The target was a DinB family protein with this sequence: MSKPIITDYPANFAGYINQVPEDDLEQAFFNQREILPVFFLSITEEKSLFTYAEGKWTLREMLQHIIDAERIFNYRALCISRKESVSLPSFDENIYAANSHANKRSWQSLVDEFFHVRISSEDLYKSFTDEMLVQKGMANYKPINVVSIGFITVGHIYHHKKIIEQRYFGLTVPV

The starting design was an 80-residue minibinder: SRELYRALDAARDAYDRYLDRGDVKAFVAGLEKAAEIVRDSDEPNGKEMYALLQELIEAVREGAEIPEVESYLDRIKKAA

This is the structural model for those sequences.
Amino acid sequence: MSKPIITDYPANFAGYINQVPEDDLEQAFFNQREILPVFFLSITEEKSLFTYAEGKWTLREMLQHIIDAERIFNYRALCISRKESVSLPSFDENIYAANSHANKRSWQSLVDEFFHVRISSEDLYKSFTDEMLVQKGMANYKPINVVSIGFITVGHIYHHKKIIEQRYFGLTVPV
Amino acid sequence: SRELYRALDAARDAYDRYLDRGDVKAFVAGLEKAAEIVRDSDEPNGKEMYALLQELIEAVREGAEIPEVESYLDRIKKAA
């Protein structure tokens, strides 16, 4: 299924969707599955507790956020594909990260959980018909279709991967 | 500098939040806090960053699309 057009999703999500280089959702999931294991395994248990500034997430909190967000995106895709009529809730990422106790979990356990969730995501999207993929519903009182949530799921991770690479790994701070 | 970096960081935080929430008023408010940090800066790039933040605030109020917002943020990053 091709990338959605701007009227298929709230405009703010263009920041995630534009991060996805593939025009096909199945190809987008496939290519990201090849990229992410190398990326996550490049982070050691010690580095996973790193933050680049006071008040910022550690990498464990960030991966926990990615896991939480993917579960919530999957719930939205599931419900909308089933023609759910109510507006699906948003979540406060800072409250969720703070209450997750992610820093008490090993990095490897978070990485393992992420891939278990991603397998479920891929199975969910494989189950969708073309009609389900274009089905529209409401999330946080804004209209969105199922295929858009798929591209947001992939792009959300690319957004955070860029943050990690630019702010956590490549930071040069004058003293 | 620490002031320029703090302003950049505040603008990035506001943008990251906007990507998740789509709240234009909150985005503008966050950008205004970023601009406040550098409003009276004596650093050579402080006036440039302040002007870029003001232009970005106006663009967001006028409905700027994501590529335009990111272009401003790249220019603000270069000023820091």
């Amino acid at each position: 299924m091709s990338k959605p057009i701007i009227t298929d999703y709230p405009a703010n999500f263009a920041g995630y969707i534009n991060q996805v280089p593939e025009d096909d959702l199945e190809q987008a999931f496939f290519n990201q599955r090849e990229i992410l294991p190398v990326f996550f395994l490049s982070i050691t248990e010690e580095k996973s507790l790193f933050t680049y500034a006071e008040g910022k997430w550690t990498l464990r909190e960030m991966l926990q956020h990615i896991i939480d967000a993917e579960r919530i995106f999957n719930y939205r895709a599931l419900c909308i594909s089933r023609k759910e009529s109510v507006s699906l809730p948003s979540f406060d990422e800072n409250i969720y990260a703070a209450n997750s106790h992610a820093n008490k979990r090993s990095w490897q356990s978070l990485v393992d959980e992420f891939f278990h969730v991603r397998i479920s995501s891929e199975d969910l999207y494989k189950s969708f018909t073309d009609e389900m993929l274009v089905q529209k519903g409401m999330a946080n009182y804004k209209p969105i279709n199922v295929v858009s949530i798929g591209f947001i799921t992939v792009g959300h991770i690319y957004h955070h991967k860029k943050i990690i690479e630019q702010r956590y790994f490549g930071l040069t701070v004058p003293v | 500098s620490r002031e320029l970096y703090r302003a950049l960081d505040a603008a990035r935080d506001a943008y990251d939040r906007y990507l998740d929430r789509g709240d234009v008023k909150a985005f503008v408010a966050g950008l205004e806090k970023a601009a406040e940090i550098v409003r009276d800066s004596d650093e050579p790039n402080g006036k440039e960053m302040y002007a870029l933040l003001q232009e970005l605030i106006e663009a967001v109020r006028e409905g700027a699309e994501i590529p335009e917002v990111e272009s401003y943020l790249d220019r603000i990053k270069k000023a820091a």

The site comprised a target helix bearing Asn12, Ala14 and Tyr16, another bearing His159 and Arg167, and the charged residues Lys56, Asp92, Glu93 and Lys142. The binder met it with helix 1, the following loop, and Ile66 of helix 4. All structures and outcomes here were computed, and none was measured experimentally. Each trial was compared with the template, the best design up to that point.

In trial 1, Leu19Ala, introduced into helix 1 of the starting design, produced a large loss in predicted binding. Leucine had packed against target Tyr16 and His159 and made a backbone hydrogen bond to Asn12. With alanine, the binder could not be placed reliably on the target. A methyl group was probably too small to cover those rings.

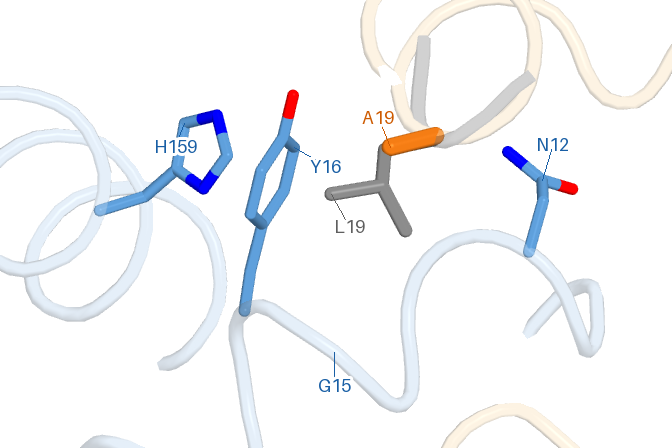
Leu19Ala, with the old side chain in gray, the new one in orange, and target Asn12, Gly15, Tyr16 and His159 in blue. Here and below, any dashes link polar atoms that lie close in one sampled model; only those that persist from model to model count as bonds in the text.

After Arg21Lys in trial 2, the predicted affinity was about the same. The arginine, near the end of helix 1, had formed salt bridges with target Asp92 and Glu93. Lysine kept the Glu93 bridge and a backbone hydrogen bond to Lys142, while exchanging Asp92 for hydrogen bonds to Ser90 and the Phe91 backbone. The exchange was apparently even, and arginine was retained.

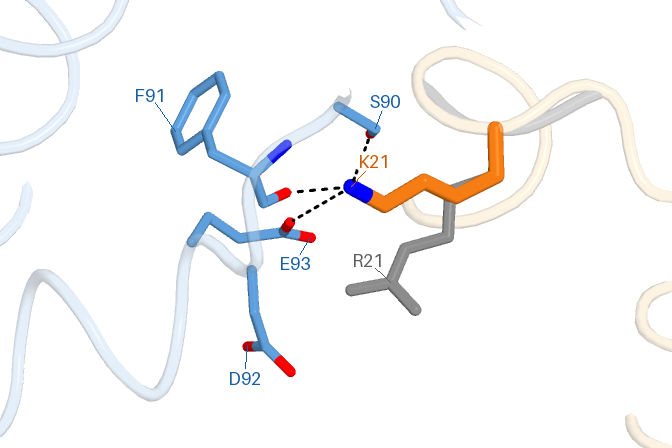
Arg21Lys beside target Ser90, Phe91, Asp92 and Glu93.

With Tyr5Trp and Arg12Leu installed in helix 1, the design in trial 3 was predicted to be a superior binder. Tyrosine had only grazed target Tyr52, whereas the larger tryptophan packed against Tyr52 and Val173. Binder Arg12 had lain against target Arg167, bringing positive charges together; leucine preserved the packing without the charge. Added burial, relief of repulsion, or both could have supplied the gain. Both edits entered the template.

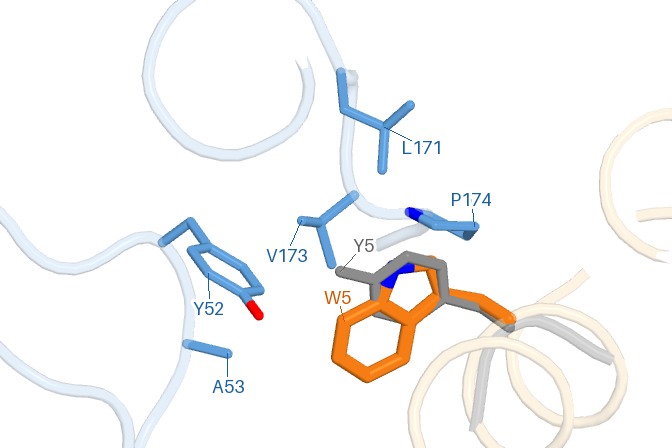
Tyr5Trp among target Tyr52, Ala53, Leu171, Val173 and Pro174.

In trial 4, Arg17Glu in helix 1 and Ile66Leu in helix 4 produced a loss in computed binding. Arginine had made marginal contact with target Glu93 and Asn94, and glutamate found no lasting partner. At position 66, packing shifted from target Ala14 and Gly15 to Asn12 and Ala14, and binder Trp5 also left target Val173. An acid near Glu93 or the altered branching at 66 might have been responsible. Neither edit was kept.

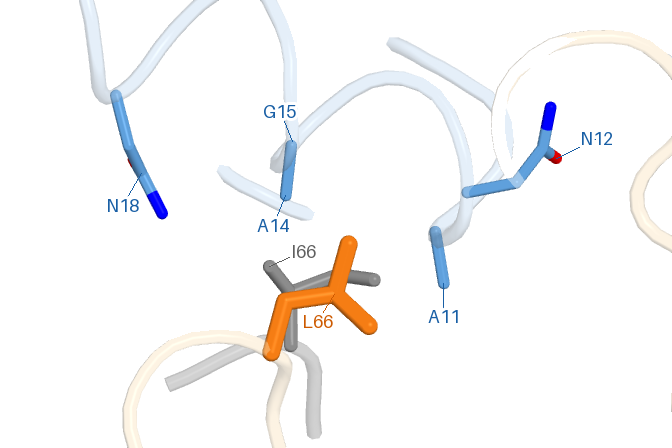
Ile66Leu with target Ala11, Asn12, Ala14, Gly15 and Asn18.

After Asp13Glu in trial 5, the modelled affinity was lower. Either acid at this helix 1 position formed a salt bridge with target Lys56, so the contacts did not explain the difference. The longer side chain may have cost more to hold in place. Aspartate stayed.

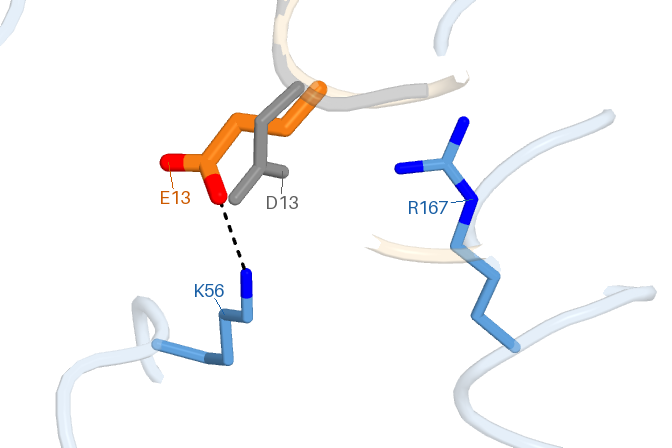
Asp13Glu near target Lys56 and Arg167.

With Gly22Thr in the loop after helix 1, trial 6 gave a binder predicted to be far inferior. Glycine's backbone hydrogen bond to target Lys142 gave way to a hydrogen bond from threonine to Asn12. Elsewhere, binder Tyr18 and Ile66 gained contacts with target Asn12, binder Asp9 bonded to target Tyr52, and binder Trp5 lost target Val173. Glycine permits backbone angles that a beta-branched residue resists, so the new contacts may have come with a strained loop. The edit was discarded.

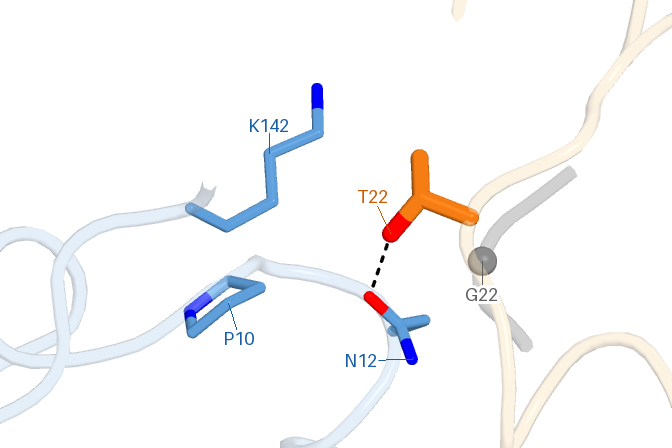
Gly22Thr with target Pro10, Asn12 and Lys142.

In trial 7, introducing Leu12Ala and Ile66Val produced a loss in predicted binding. Alanine scarcely reached target Arg167, against which leucine had rested. Valine lay against target Asn12 and Ala14 instead of Ala14 and Gly15, and binder Trp5 again parted from target Val173. Both edits removed hydrocarbon, which suggested poorer packing, although their effects could not be separated. The template was unchanged.

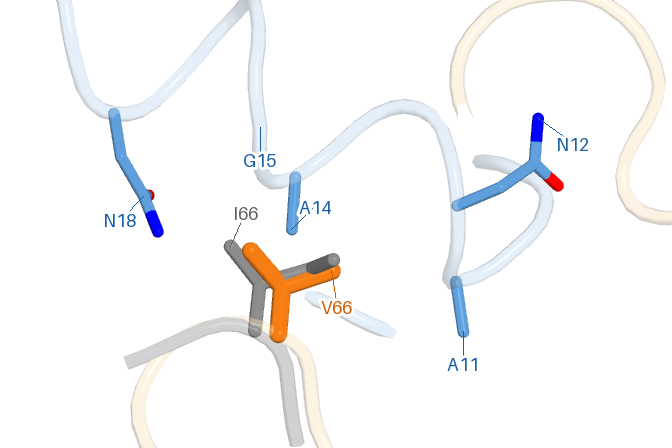
Ile66Val beside target Ala11, Asn12, Ala14, Gly15 and Asn18.

After Ser1Gln and Trp5Ile in trial 8, the computed affinity was lower. The N-terminal serine had brushed target Pro174 and tryptophan had covered Tyr52 and Val173, but neither replacement held a steady contact. Binder Tyr15, Leu73 and Asp74 picked up target Val175, while binder Gly22 lost its bond to target Lys142. Removal of the broad indole ring was a plausible cause, though it was not tested alone. Both edits were dropped.

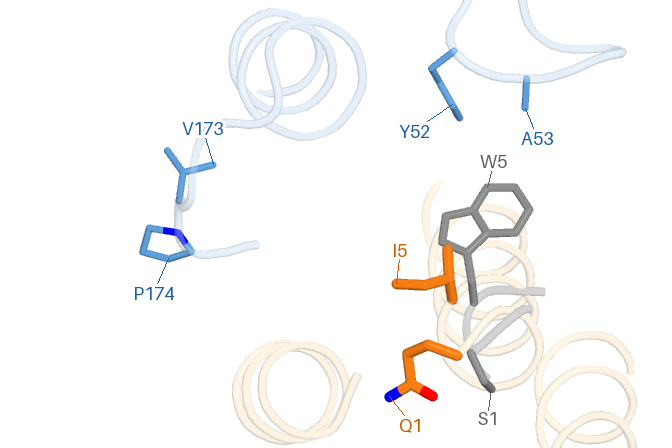
Trp5Ile and Ser1Gln with target Tyr52, Ala53, Val173 and Pro174.

With Ser1Trp installed in trial 9, the design was predicted to be a roughly equivalent binder. The new ring lay against target Pro174 and Val175, but binder Trp5 no longer packed against target Val173. These changes may have cancelled, or packing between mobile chain ends may have been worth little. Serine remained.

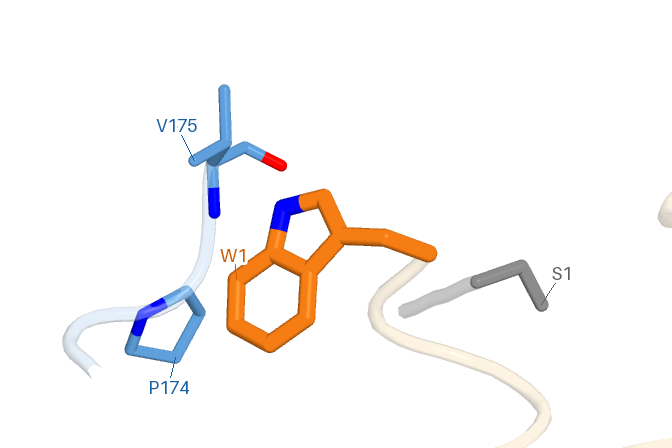
Ser1Trp beside target Pro174 and Val175.

In trial 10, Leu19Tyr produced a large loss in modelled binding. In the template, leucine fitted against target Gly15, Tyr16 and His159; with tyrosine, no dependable arrangement of the complex emerged. Taken with the alanine result, this suggested a space of limited size that a rigid, hydroxyl-bearing ring could not occupy comfortably. Leucine was kept.

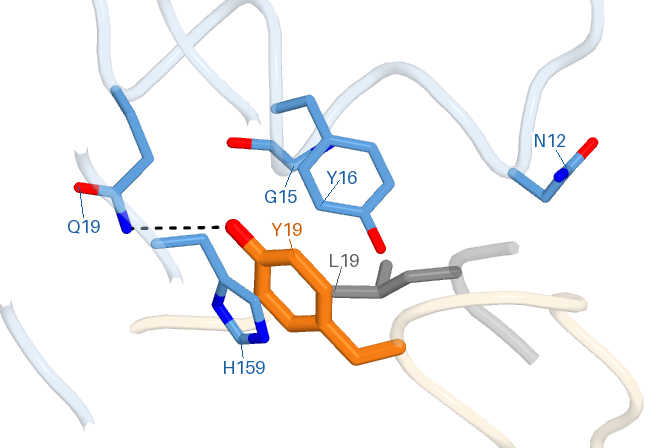
Leu19Tyr among target Asn12, Gly15, Tyr16, Gln19 and His159.

After Asp16His and Arg21Phe in trial 11, the predicted affinity was much lower. The helix 1 aspartate had made a hydrogen bond to target His159 and a salt bridge with Arg167, whereas histidine simply packed against His159 and Ile163. Phenylalanine rested on target Ser90 and Phe91, giving up the bridges to Asp92 and Glu93. Binder Asp9 gained polar contacts with target Tyr52 and Arg167, but binder Leu19 lost target His159. Packing seemed a poor substitute for paired charges, though neither edit could be blamed individually. Neither was carried forward.

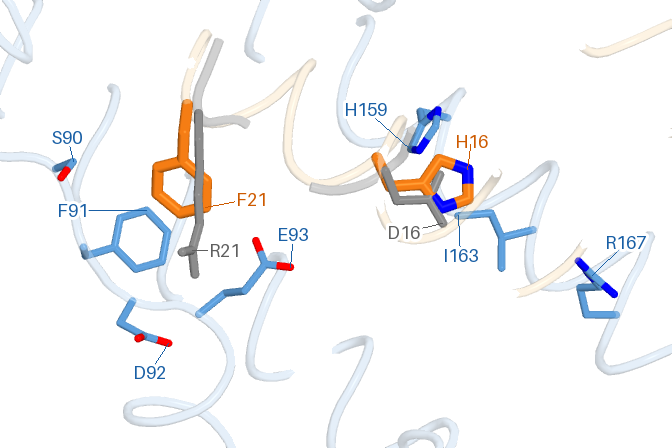
Arg21Phe and Asp16His with target Ser90, Phe91, Asp92, Glu93, His159, Ile163 and Arg167.

With Asp9Ala and Gly22Ala installed in trial 12, the binder was expected to be far inferior. In the template, Asp9 of helix 1 paired with target Lys56, and Gly22 made its backbone bond to target Lys142. The variant had no trustworthy placement from which to read new contacts. The result agreed with a need for glycine in the loop, but the missing charge could also have mattered. The template stood.

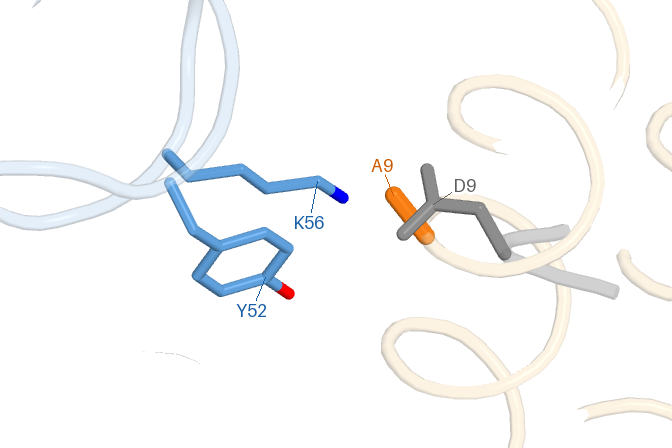
Asp9Ala near target Tyr52 and Lys56.

In trial 13, Gly22Tyr and Ile66Tyr together produced a large loss in computed binding. The binder's position on the target became uncertain. Tyrosine might have distorted the loop near target Lys142, or crowded the helix surface at target Ala14 and Gly15, where isoleucine had fitted. Both edits were set aside.

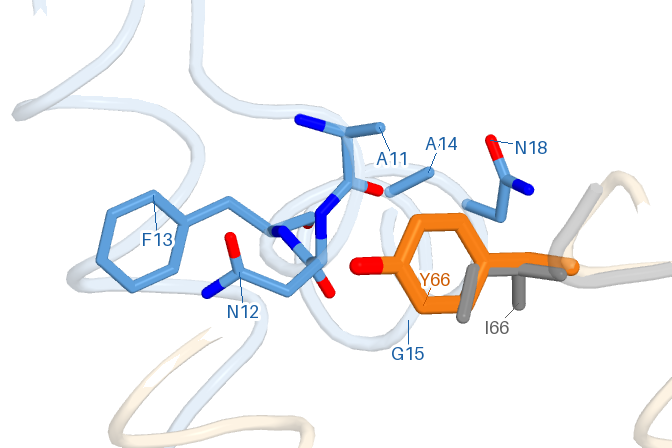
Ile66Tyr, laid onto the template's pose, with target Asn12, Phe13, Ala14, Gly15 and Asn18.

After Leu19Glu and Arg21Gly in trial 14, the modelled affinity was much lower. No convincing complex was obtained, so only the old contacts offered clues. Glutamate would have put a charge where leucine packed against target Tyr16 and His159. Glycine could not bridge to target Asp92 and Glu93, and might also have loosened the helix. Neither edit was retained.

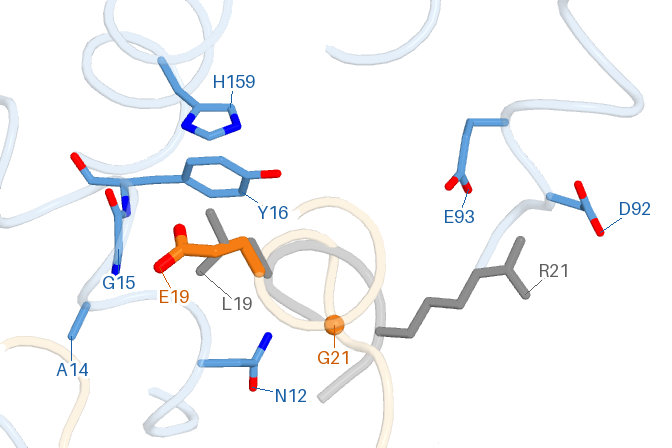
Leu19Glu and Arg21Gly, laid onto the template's pose, with target Asn12, Gly15, Tyr16, Asp92, Glu93 and His159.

With Leu19Arg installed, trial 15 gave a binder predicted to be far inferior. Again the bound orientation could not be established. A long, charged side chain presumably fitted poorly against target Gly15, Tyr16 and His159. Small, aromatic and basic replacements had each fared badly alone, as had an acidic one in combination, implying that both the shape and the nonpolar character of leucine mattered. It stayed in the template.

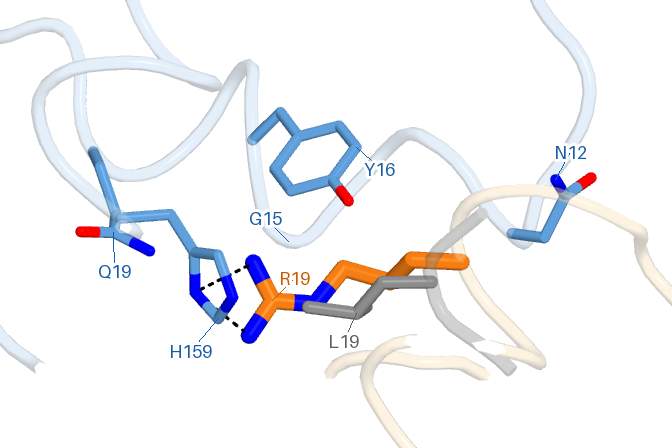
Leu19Arg among target Asn12, Gly15, Tyr16, Gln19 and His159.

In trial 16, Asp20Glu in helix 1 produced a gain in predicted binding. Aspartate had hydrogen-bonded to target Tyr16 while sitting close to the like charge of Glu93. Glutamate kept that bond, added a backbone hydrogen bond to Tyr16, and formed hydrogen bonds with target His65, His156 and His160 while packing against Glu93. The extra methylene apparently carried the carboxylate past the target's acid and into a cluster of histidines. The gain came despite binder Trp5 losing target Val173, and the edit was adopted.

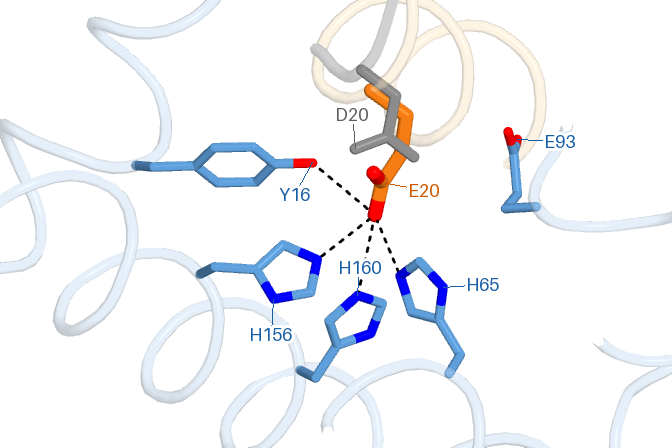
Asp20Glu with target Tyr16, His65, Glu93, His156 and His160.

The best design overall carried Tyr5Trp, Arg12Leu and Asp20Glu. It was predicted to bind far better than the starting design, and its interface was modelled with confidence. Its sequence was: SRELWRALDAALDAYDRYLERGDVKAFVAGLEKAAEIVRDSDEPNGKEMYALLQELIEAVREGAEIPEVESYLDRIKKAA

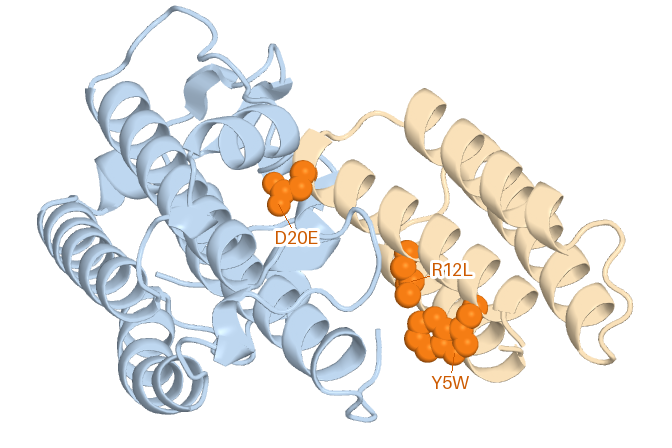
The final complex, with the target in pale blue, the binder in pale orange, and the side chains from Tyr5Trp, Arg12Leu and Asp20Glu as orange spheres.

Against this target, the predictions favored a binder anchored by the end of helix 1 and the adjoining loop. The clearest preferences, each supported by single edits, were leucine at 19 against target Gly15, Tyr16 and His159; glutamate at 20, long enough to reach target His65, His156 and His160; and glycine at 22 beside target Lys142. Around this core they favored complementary charges: aspartate rather than glutamate at 13 for target Lys56, and arginine or lysine at 21 for target Glu93. Aspartates at 9 and 16, facing target Lys56 and Arg167 respectively, also appeared useful, though they were changed only alongside other residues.

At the edges, paired edits pointed less firmly to tryptophan at 5 near target Tyr52, leucine at 12 against target Arg167, and isoleucine at 66 on target Ala14 and Gly15. The tryptophan's packing did not persist in the final complex, so its role remained uncertain. The predictions argued against a small, aromatic or charged residue at 19 and against adding a side chain at 22, and more tentatively against placing a positive charge beside target Arg167 or trading salt bridges for aromatic packing.